Biochemist: An asparagine sits on a helix of our target, the ABM domain-containing protein from Bacillaceae, offering hydrogen bonds amid a site of hydrophobic and charged side chains. The binder is a nanobody, numbered sequentially rather than by an antibody scheme.

The target sequence is: MIRVVAKGRLKPGVRVEDYVILAKELVAETRKEKGCLSYALHEEINDPAILTMIEEWVNEEALEQHNQSVHVLKIVPELRKLRESIEVNIYREVN

The starting nanobody is: ELQLVESGGGLVQAGGSLTVSCAASGFPISGFYLGWSRQAPGKERELVAAITIFGKTNYADTVKGRFTISRDNAKNTLYLQMNSLKPEDTAMYYCAANEPVGDVMRLSDYAYWGQGTQVTVSG

Here is the predicted structure of the unmutated complex.
Amino acid sequence: MIRVVAKGRLKPGVRVEDYVILAKELVAETRKEKGCLSYALHEEINDPAILTMIEEWVNEEALEQHNQSVHVLKIVPELRKLRESIEVNIYREVN
Amino acid sequence: ELQLVESGGGLVQAGGSLTVSCAASGFPISGFYLGWSRQAPGKERELVAAITIFGKTNYADTVKGRFTISRDNAKNTLYLQMNSLKPEDTAMYYCAANEPVGDVMRLSDYAYWGQGTQVTVSG
């Protein structure tokens, strides 16, 4: 089981709703993937310019398939245009 | 700001070895697809090695067995160890990175690029 935290910071002057519209389309398509256990956009409570995707995948193969999906290839480049930075951290649960 | 800076290029004799490095700043490399490409004079740029977020490595057939890609997440640095160098390996070598999106071996999927370091293999 793999958890992904993809923390993005919007460019100055970018409207949050423009990012959210694209991100919600990505969420809707991603949740249809067989190996997707959870996929949701989050707003940082104290900084509305920080928008974070928090994800859970059954395994590494499921995440690799997601990374090559039509919806990721279509939408993530458009999200990148709106972000000034992104940090991606990938976790395995410690039991 | 995301930056990639290559170093370690130079002149080396055929059959020799060289390691090139790529220092990343502004992001942790551990969450990115990382790759090395090269461009020889008059040729198209080609991806020669890549490493996934899980550490799986991939190589172009022309360099497999001779080149090794690796990363040091603590130093935020990507490496390419090149052994048994041939004159046809002469090229500008570029470090590349992308969010974990697309095919790790597809050149067009890489969004971030360095300025390159020249490797020249003589004789």

Structural biologist: That asparagine is the target's Asn67, and the nanobody's three binding loops, CDR1 to CDR3, cover its helical region and the neighboring strand. Every structure and verdict on binding here comes from computation, not experiment.

Biochemist: What happens with p.Ser30His and p.Gly31Pro together in CDR1?

Structural biologist: Predicted affinity falls sharply. Binder Ser30 has no consistent partner and Gly31 only grazes target Val88, yet the mutant cannot be placed reliably on the target. Proline may restrict a backbone that needs glycine's freedom, though this pair doesn't separate the mutations. The starting design remains the current lead.

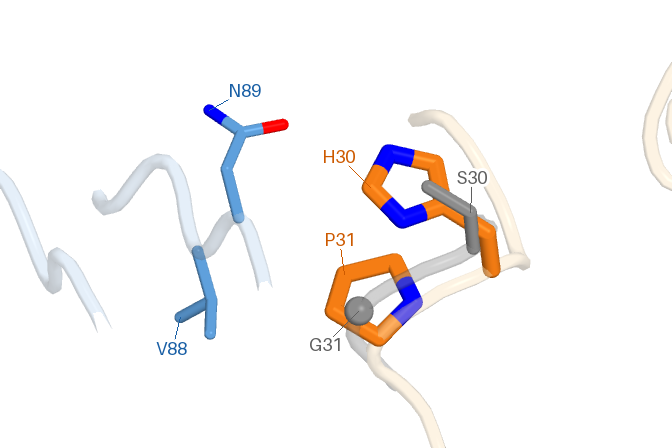
The mutations p.Gly31Pro and p.Ser30His near target Val88 and Asn89, with old side chains gray, new ones orange and target residues blue. Only one of the repeated predictions is pictured each time, with dashes for its possible hydrogen bonds; the text counts only contacts that most of the models share.

Biochemist: And p.Ser30His with p.Ala111Tyr in CDR3?

Structural biologist: That is a better predicted binder and becomes the current lead. Binder His30 reaches target Asn89 with a hydrogen bond, while Tyr111 rests against target Arg80 as alanine does, perhaps offering more surface. Either could supply the gain. Since histidine is tolerated here, proline is the likelier culprit in the previous design.

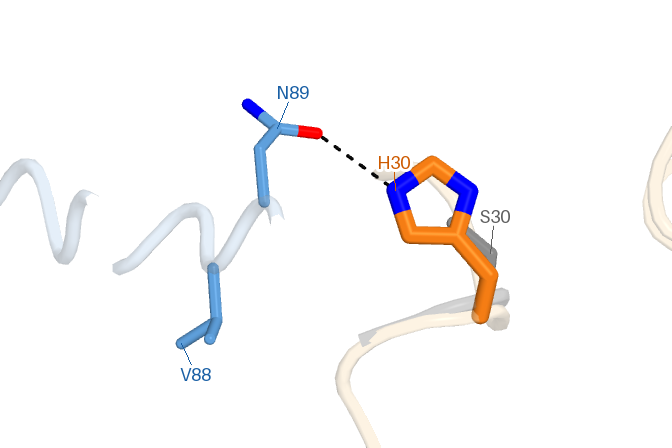
The mutation p.Ser30His with target Val88 and Asn89.

Biochemist: What about p.Tyr33Ala in CDR1 with p.Phe54Asn in CDR2?

Structural biologist: The modelled interaction gets much weaker, so neither is kept. In the current lead, binder Phe54 lies against target Glu60, Leu63, Glu64 and Ile90, and binder Tyr33 brushes target Asn67. Without the two rings, no dependable arrangement emerges, plausibly because so much packing surface is gone.

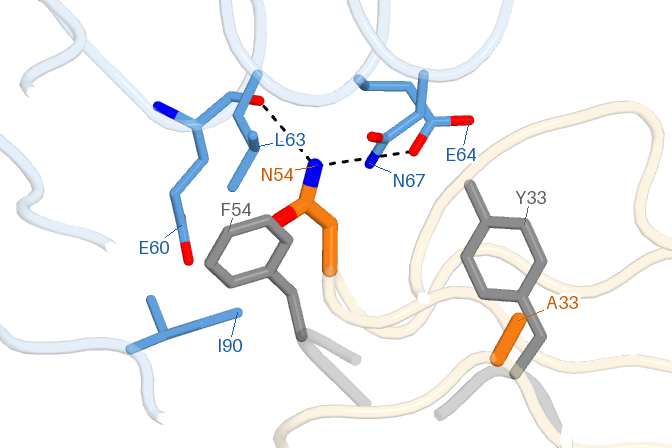
The mutations p.Phe54Asn and p.Tyr33Ala with target Glu60, Leu63, Glu64, Asn67 and Ile90.

Biochemist: How does p.Thr52Asp in CDR2 fare?

Structural biologist: Predicted affinity rises, making this the current lead. The binder's threonine hardly meets target Glu64, and aspartate puts a negative charge near that same acidic residue. Like charges ordinarily repel, so the contacts don't explain the gain.

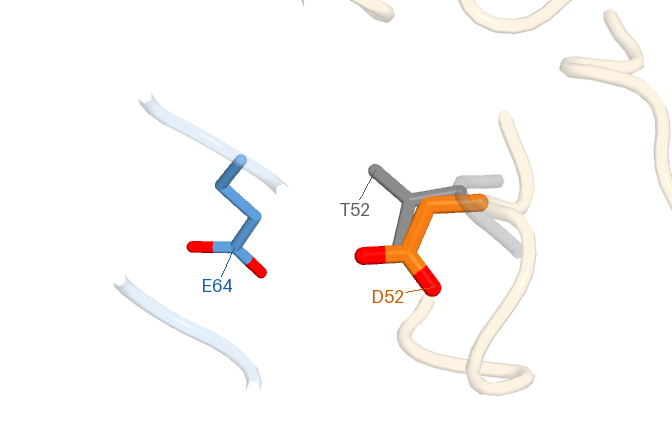
The mutation p.Thr52Asp beside target Glu64.

Biochemist: What does p.Val101Phe do in CDR3?

Structural biologist: Predicted affinity is essentially unchanged, and valine stays. Binder Val101 nestles against target Val72, Leu73 and Val76. Phenylalanine keeps both valines but trades Leu73 for target Asn67 and Pro77. This hydrophobic patch seems to accommodate a ring without rewarding it.

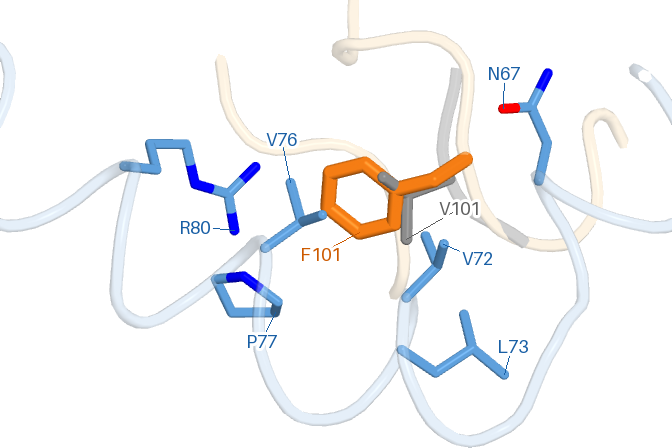
The mutation p.Val101Phe with target Asn67, Val72, Leu73, Val76 and Pro77.

Biochemist: And p.Asp103Asn with p.Val104Gly, further along that loop?

Structural biologist: The modelled interaction gets much stronger, and both join the current lead. Binder Asp103 has no lasting contact, whereas Asn103 lies against target Gln68 and hydrogen-bonds to it. An amide can both donate and accept hydrogen bonds, and shedding a charge may suit a helix bearing glutamates. Binder position 104 has no regular partner either way, but glycine could let the loop settle differently, so the credit stays with the pair.

Elsewhere, binder Glu99 shifts from target Ile86 to Val76, binder Pro100 gains contact with target Val88, and binder Asn98 loses its hydrogen bond to target Arg80.

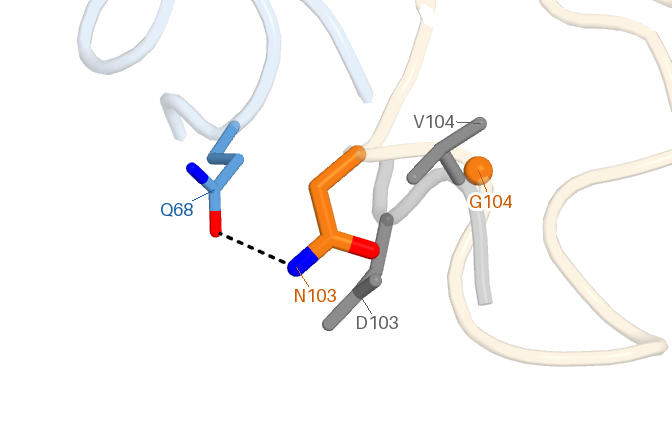
The mutations p.Asp103Asn and p.Val104Gly with target Gln68.

Biochemist: What comes of p.Val101Ile with p.Gly104Pro?

Structural biologist: Predicted affinity is lower, so the current lead stands. Binder Ile101 exchanges target Leu73 for Pro77, and binder Pro104, like glycine, finds no stable partner. Binder Asn103 loses its hydrogen bond to target Gln68, and binder Ile53 leaves target Leu63. Some older contacts return, including the backbone hydrogen bond from binder Pro100 to target Asn67. Proline may be reshaping the loop, but its effect isn't isolated.

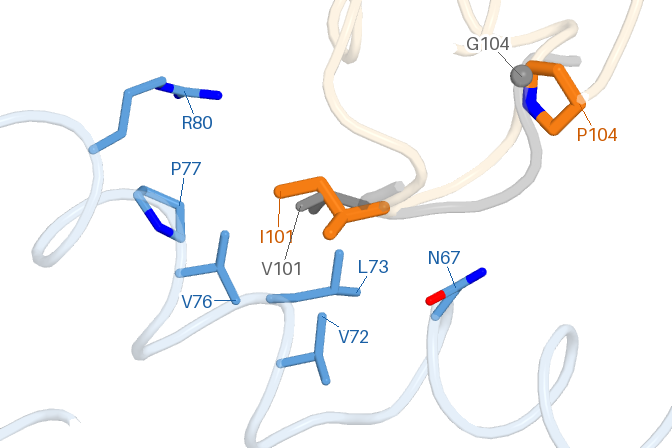
The mutations p.Val101Ile and p.Gly104Pro with target Val72, Leu73, Val76 and Pro77.

Biochemist: How about p.Phe54His together with p.Val101Met?

Structural biologist: It is a poorer predicted binder and isn't carried forward. Binder His54 keeps target Glu60 and Glu64, adding a hydrogen bond to the latter, but loses Leu63. Binder Met101 keeps target Leu73 and Val76 while swapping Val72 for Pro77. Target Arg80 also gains a hydrogen bond from binder Asn98 and a salt bridge from binder Glu99, apparently without making up the loss.

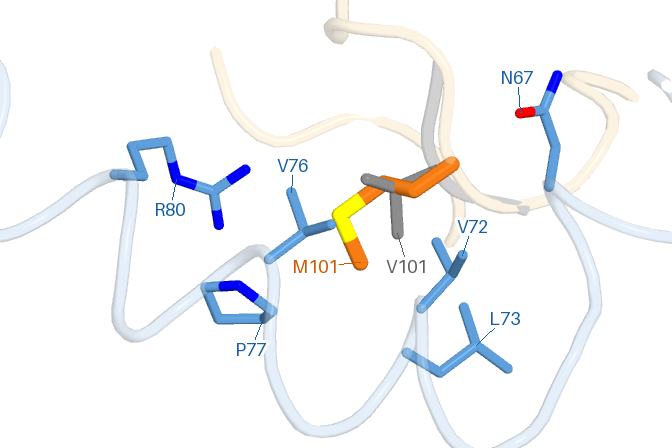
The mutation p.Val101Met with target Val72, Leu73, Val76, Pro77 and Arg80.

Biochemist: And p.Phe54His alone?

Structural biologist: Predicted affinity falls steeply, and phenylalanine stays. Histidine again touches the two target glutamates and misses Leu63, and binder Asn103 loses its hydrogen bond to target Gln68. I infer that the smaller, more polar ring is a poor substitute against leucine.

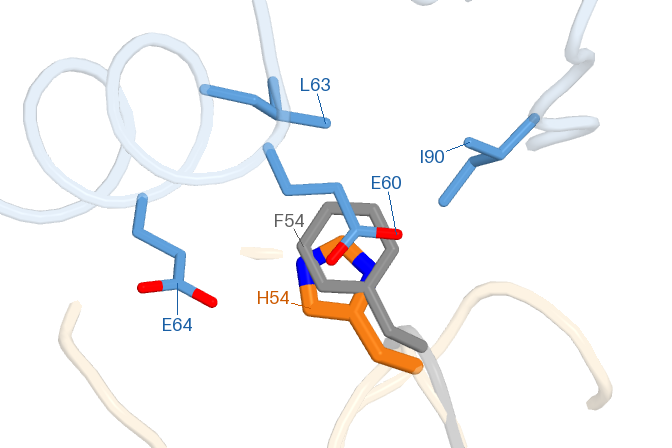
The mutation p.Phe54His with target Glu60, Leu63, Glu64 and Ile90.

Biochemist: And p.Val101Met alone?

Structural biologist: The modelled interaction holds about level, leaving the current lead in place. Methionine again trades target Val72 for Pro77, and binder Glu99 gains a salt bridge to target Arg80. That points to histidine as the liability in the double mutant, although why the pair suffers less than histidine alone is uncertain.

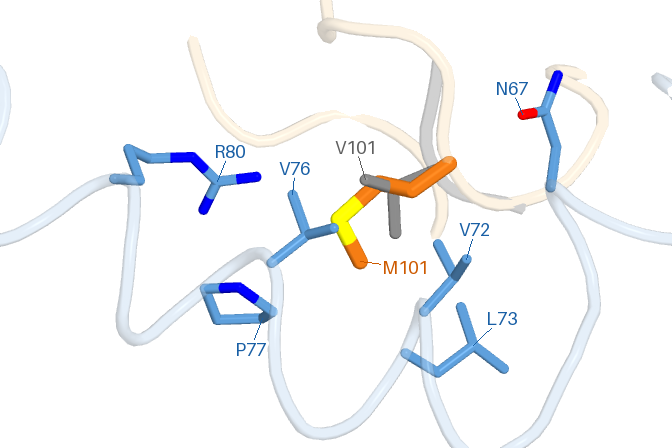
The mutation p.Val101Met among target Val72, Leu73, Val76, Pro77 and Arg80.

Biochemist: What is the effect of p.Pro100Leu in CDR3?

Structural biologist: It is computed to be strongly unfavorable and is dropped. Binder Pro100 sits against target Val88, whereas leucine only skims target Asn67, Val72 and Val88. Binder Glu99 gains target Ile86, but CDR1 loosens: its Phe27 loses target Ser85 and Ile86, and its Phe32 also loses Ile86. Proline's ring may hold a shape that helps seat both loops.

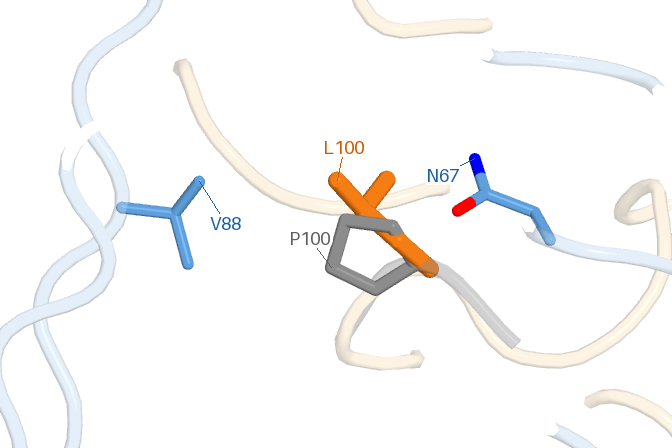
The mutation p.Pro100Leu with target Asn67 and Val88.

Biochemist: What about p.Gly31Ile in CDR1?

Structural biologist: Predicted affinity is far lower, so glycine remains. Binder Gly31 lightly touches target Val88 and Ile90, and with isoleucine the complex has no trustworthy placement. There may be no room for a branched side chain, or the loop may need backbone angles that favor glycine.

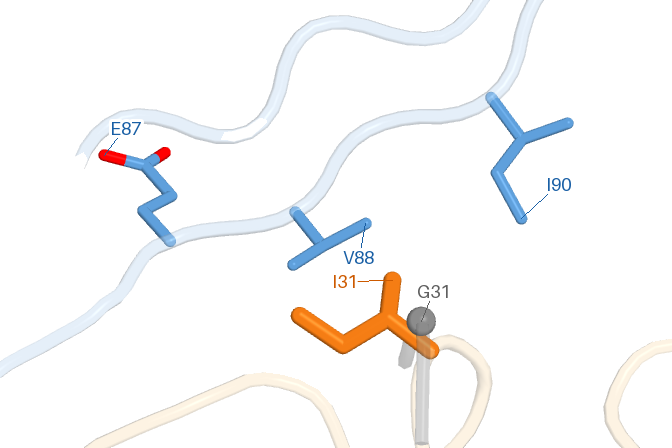
The mutation p.Gly31Ile with target Glu87, Val88 and Ile90.

Biochemist: How does the design with p.Ile53Leu in CDR2 and p.Pro100Tyr do?

Structural biologist: It is a much poorer predicted binder, and neither mutation is retained. Binder Ile53 spans target Leu63 and Ile90, but leucine, branching at a different carbon, reaches only Ile90. Binder Tyr100 keeps target Val88 and adds Asn67, while binder Glu99 leaves target Val76 and, along with binder Asn98, engages target Arg80. Losing proline's constraint or the Leu63 contact could outweigh those additions.

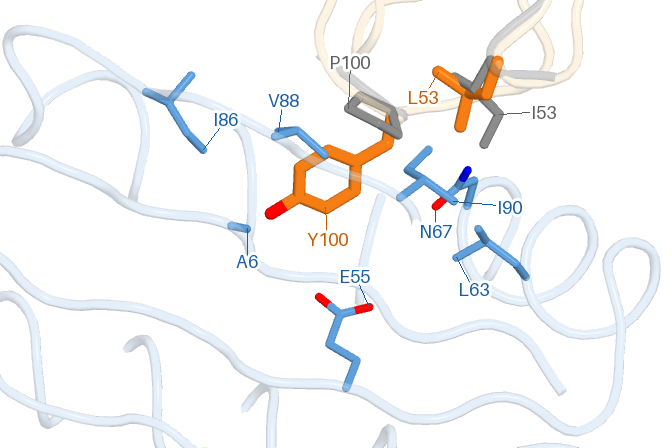
The mutations p.Pro100Tyr and p.Ile53Leu with target Leu63, Asn67, Val88 and Ile90.

Biochemist: And p.Phe54Asp combined with p.Pro100Leu?

Structural biologist: The modelled interaction gets far weaker, and the current lead is unchanged. No convincing complex forms to replace the packing of binder Phe54 on the target helix and binder Pro100 on target Val88. The leucine is already costly alone, and aspartate probably adds repulsion from target Glu60 and Glu64.

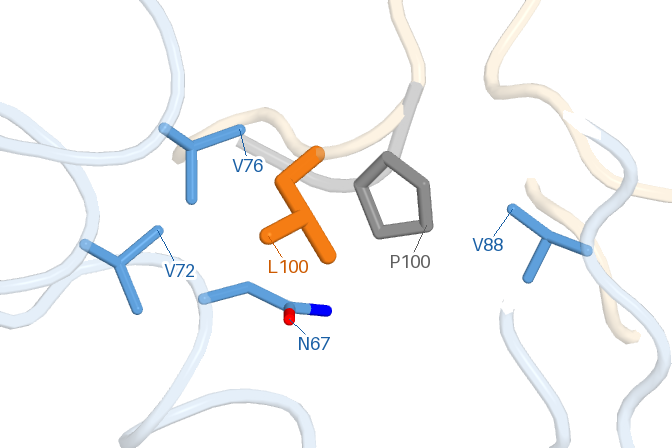
The mutation p.Pro100Leu, overlaid on the earlier design's pose, with target Asn67, Val72, Val76 and Val88.

Biochemist: What about p.Gly31Pro with p.Val101Phe?

Structural biologist: Predicted affinity falls a long way, and the pair is set aside. In the current lead, these positions lie by the target's strand and hydrophobic helical patch respectively, but the mutant's placement is too uncertain to read contacts. Phenylalanine alone is neutral in an earlier background, so suspicion again rests on replacing binder Gly31.

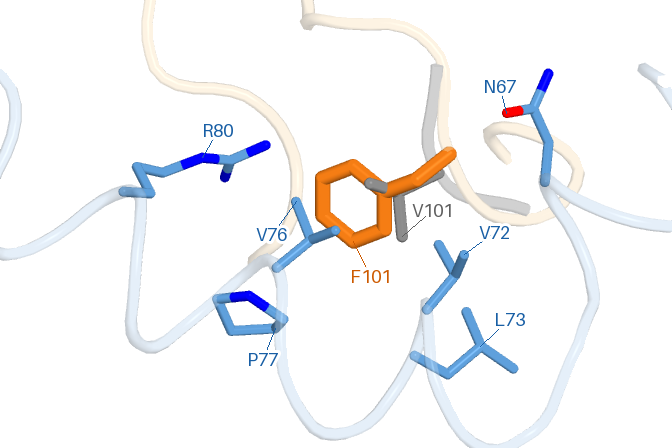
The mutation p.Val101Phe with target Val72, Leu73 and Val76.

Biochemist: How do p.Phe27Ser in CDR1 and p.Asp52Tyr fare together?

Structural biologist: The pair is computed to be highly unfavorable and isn't adopted. Binder Phe27 lies along target Glu84, Ser85 and Ile86, while the small serine merely brushes Ile86 and Glu87. Binder Tyr52 removes the like charge near target Glu64 but finds no consistent partner. Despite some new contacts elsewhere, binder Ile53 and Pro100 lose target Leu63 and Val88 respectively, and the hydrogen bond to target Gln68 goes. Either mutation might shift how the nanobody sits.

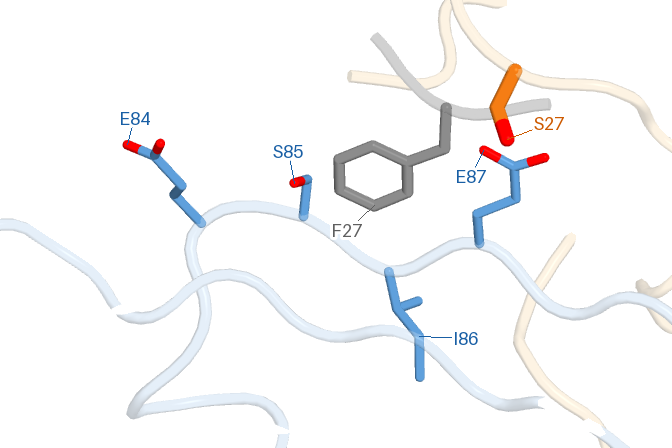
The mutation p.Phe27Ser with target Glu84, Ser85, Ile86 and Glu87.

Biochemist: Which design comes out best overall?

Structural biologist: The one carrying p.Ser30His, p.Thr52Asp, p.Asp103Asn, p.Val104Gly and p.Ala111Tyr. Its predicted affinity is far higher than the starting nanobody's, and its interface is modelled with confidence.

Its sequence is: ELQLVESGGGLVQAGGSLTVSCAASGFPIHGFYLGWSRQAPGKERELVAAIDIFGKTNYADTVKGRFTISRDNAKNTLYLQMNSLKPEDTAMYYCAANEPVGNGMRLSDYYYWGQGTQVTVSG

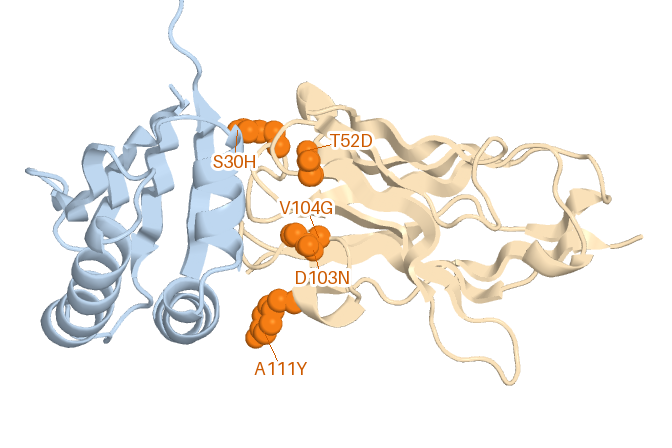
The whole final complex, with the target pale blue, the binder pale orange and side chains that differ from the start as orange spheres.

Biochemist: So what does this target want from a binder?

Structural biologist: The predictions favor hydrophobic packing across helix and strand. Binder Ile53 and aromatic Phe54 cover target Leu63, binder Phe27 and Phe32 meet target Ile86, and binder Pro100 sits on target Val88. At binder position 101, valine suffices for the patch around target Val76, and phenylalanine or methionine brings no clear gain.

Around that packing, they favor polar partners: binder Tyr33 and the Gly102 backbone for target Asn67, binder Glu99 for target Arg83, binder His30 for target Asn89, and binder Asn103 for target Gln68. Those last two are supported only in pairs, His30 with Tyr111 and Asn103 with Gly104. Binder Asp52 is also preferred, for no evident reason.

On the binder, the predictions argue against replacing Gly31 or Pro100, making position 54 polar, and, more tentatively, putting proline at 104 or shrinking Phe27.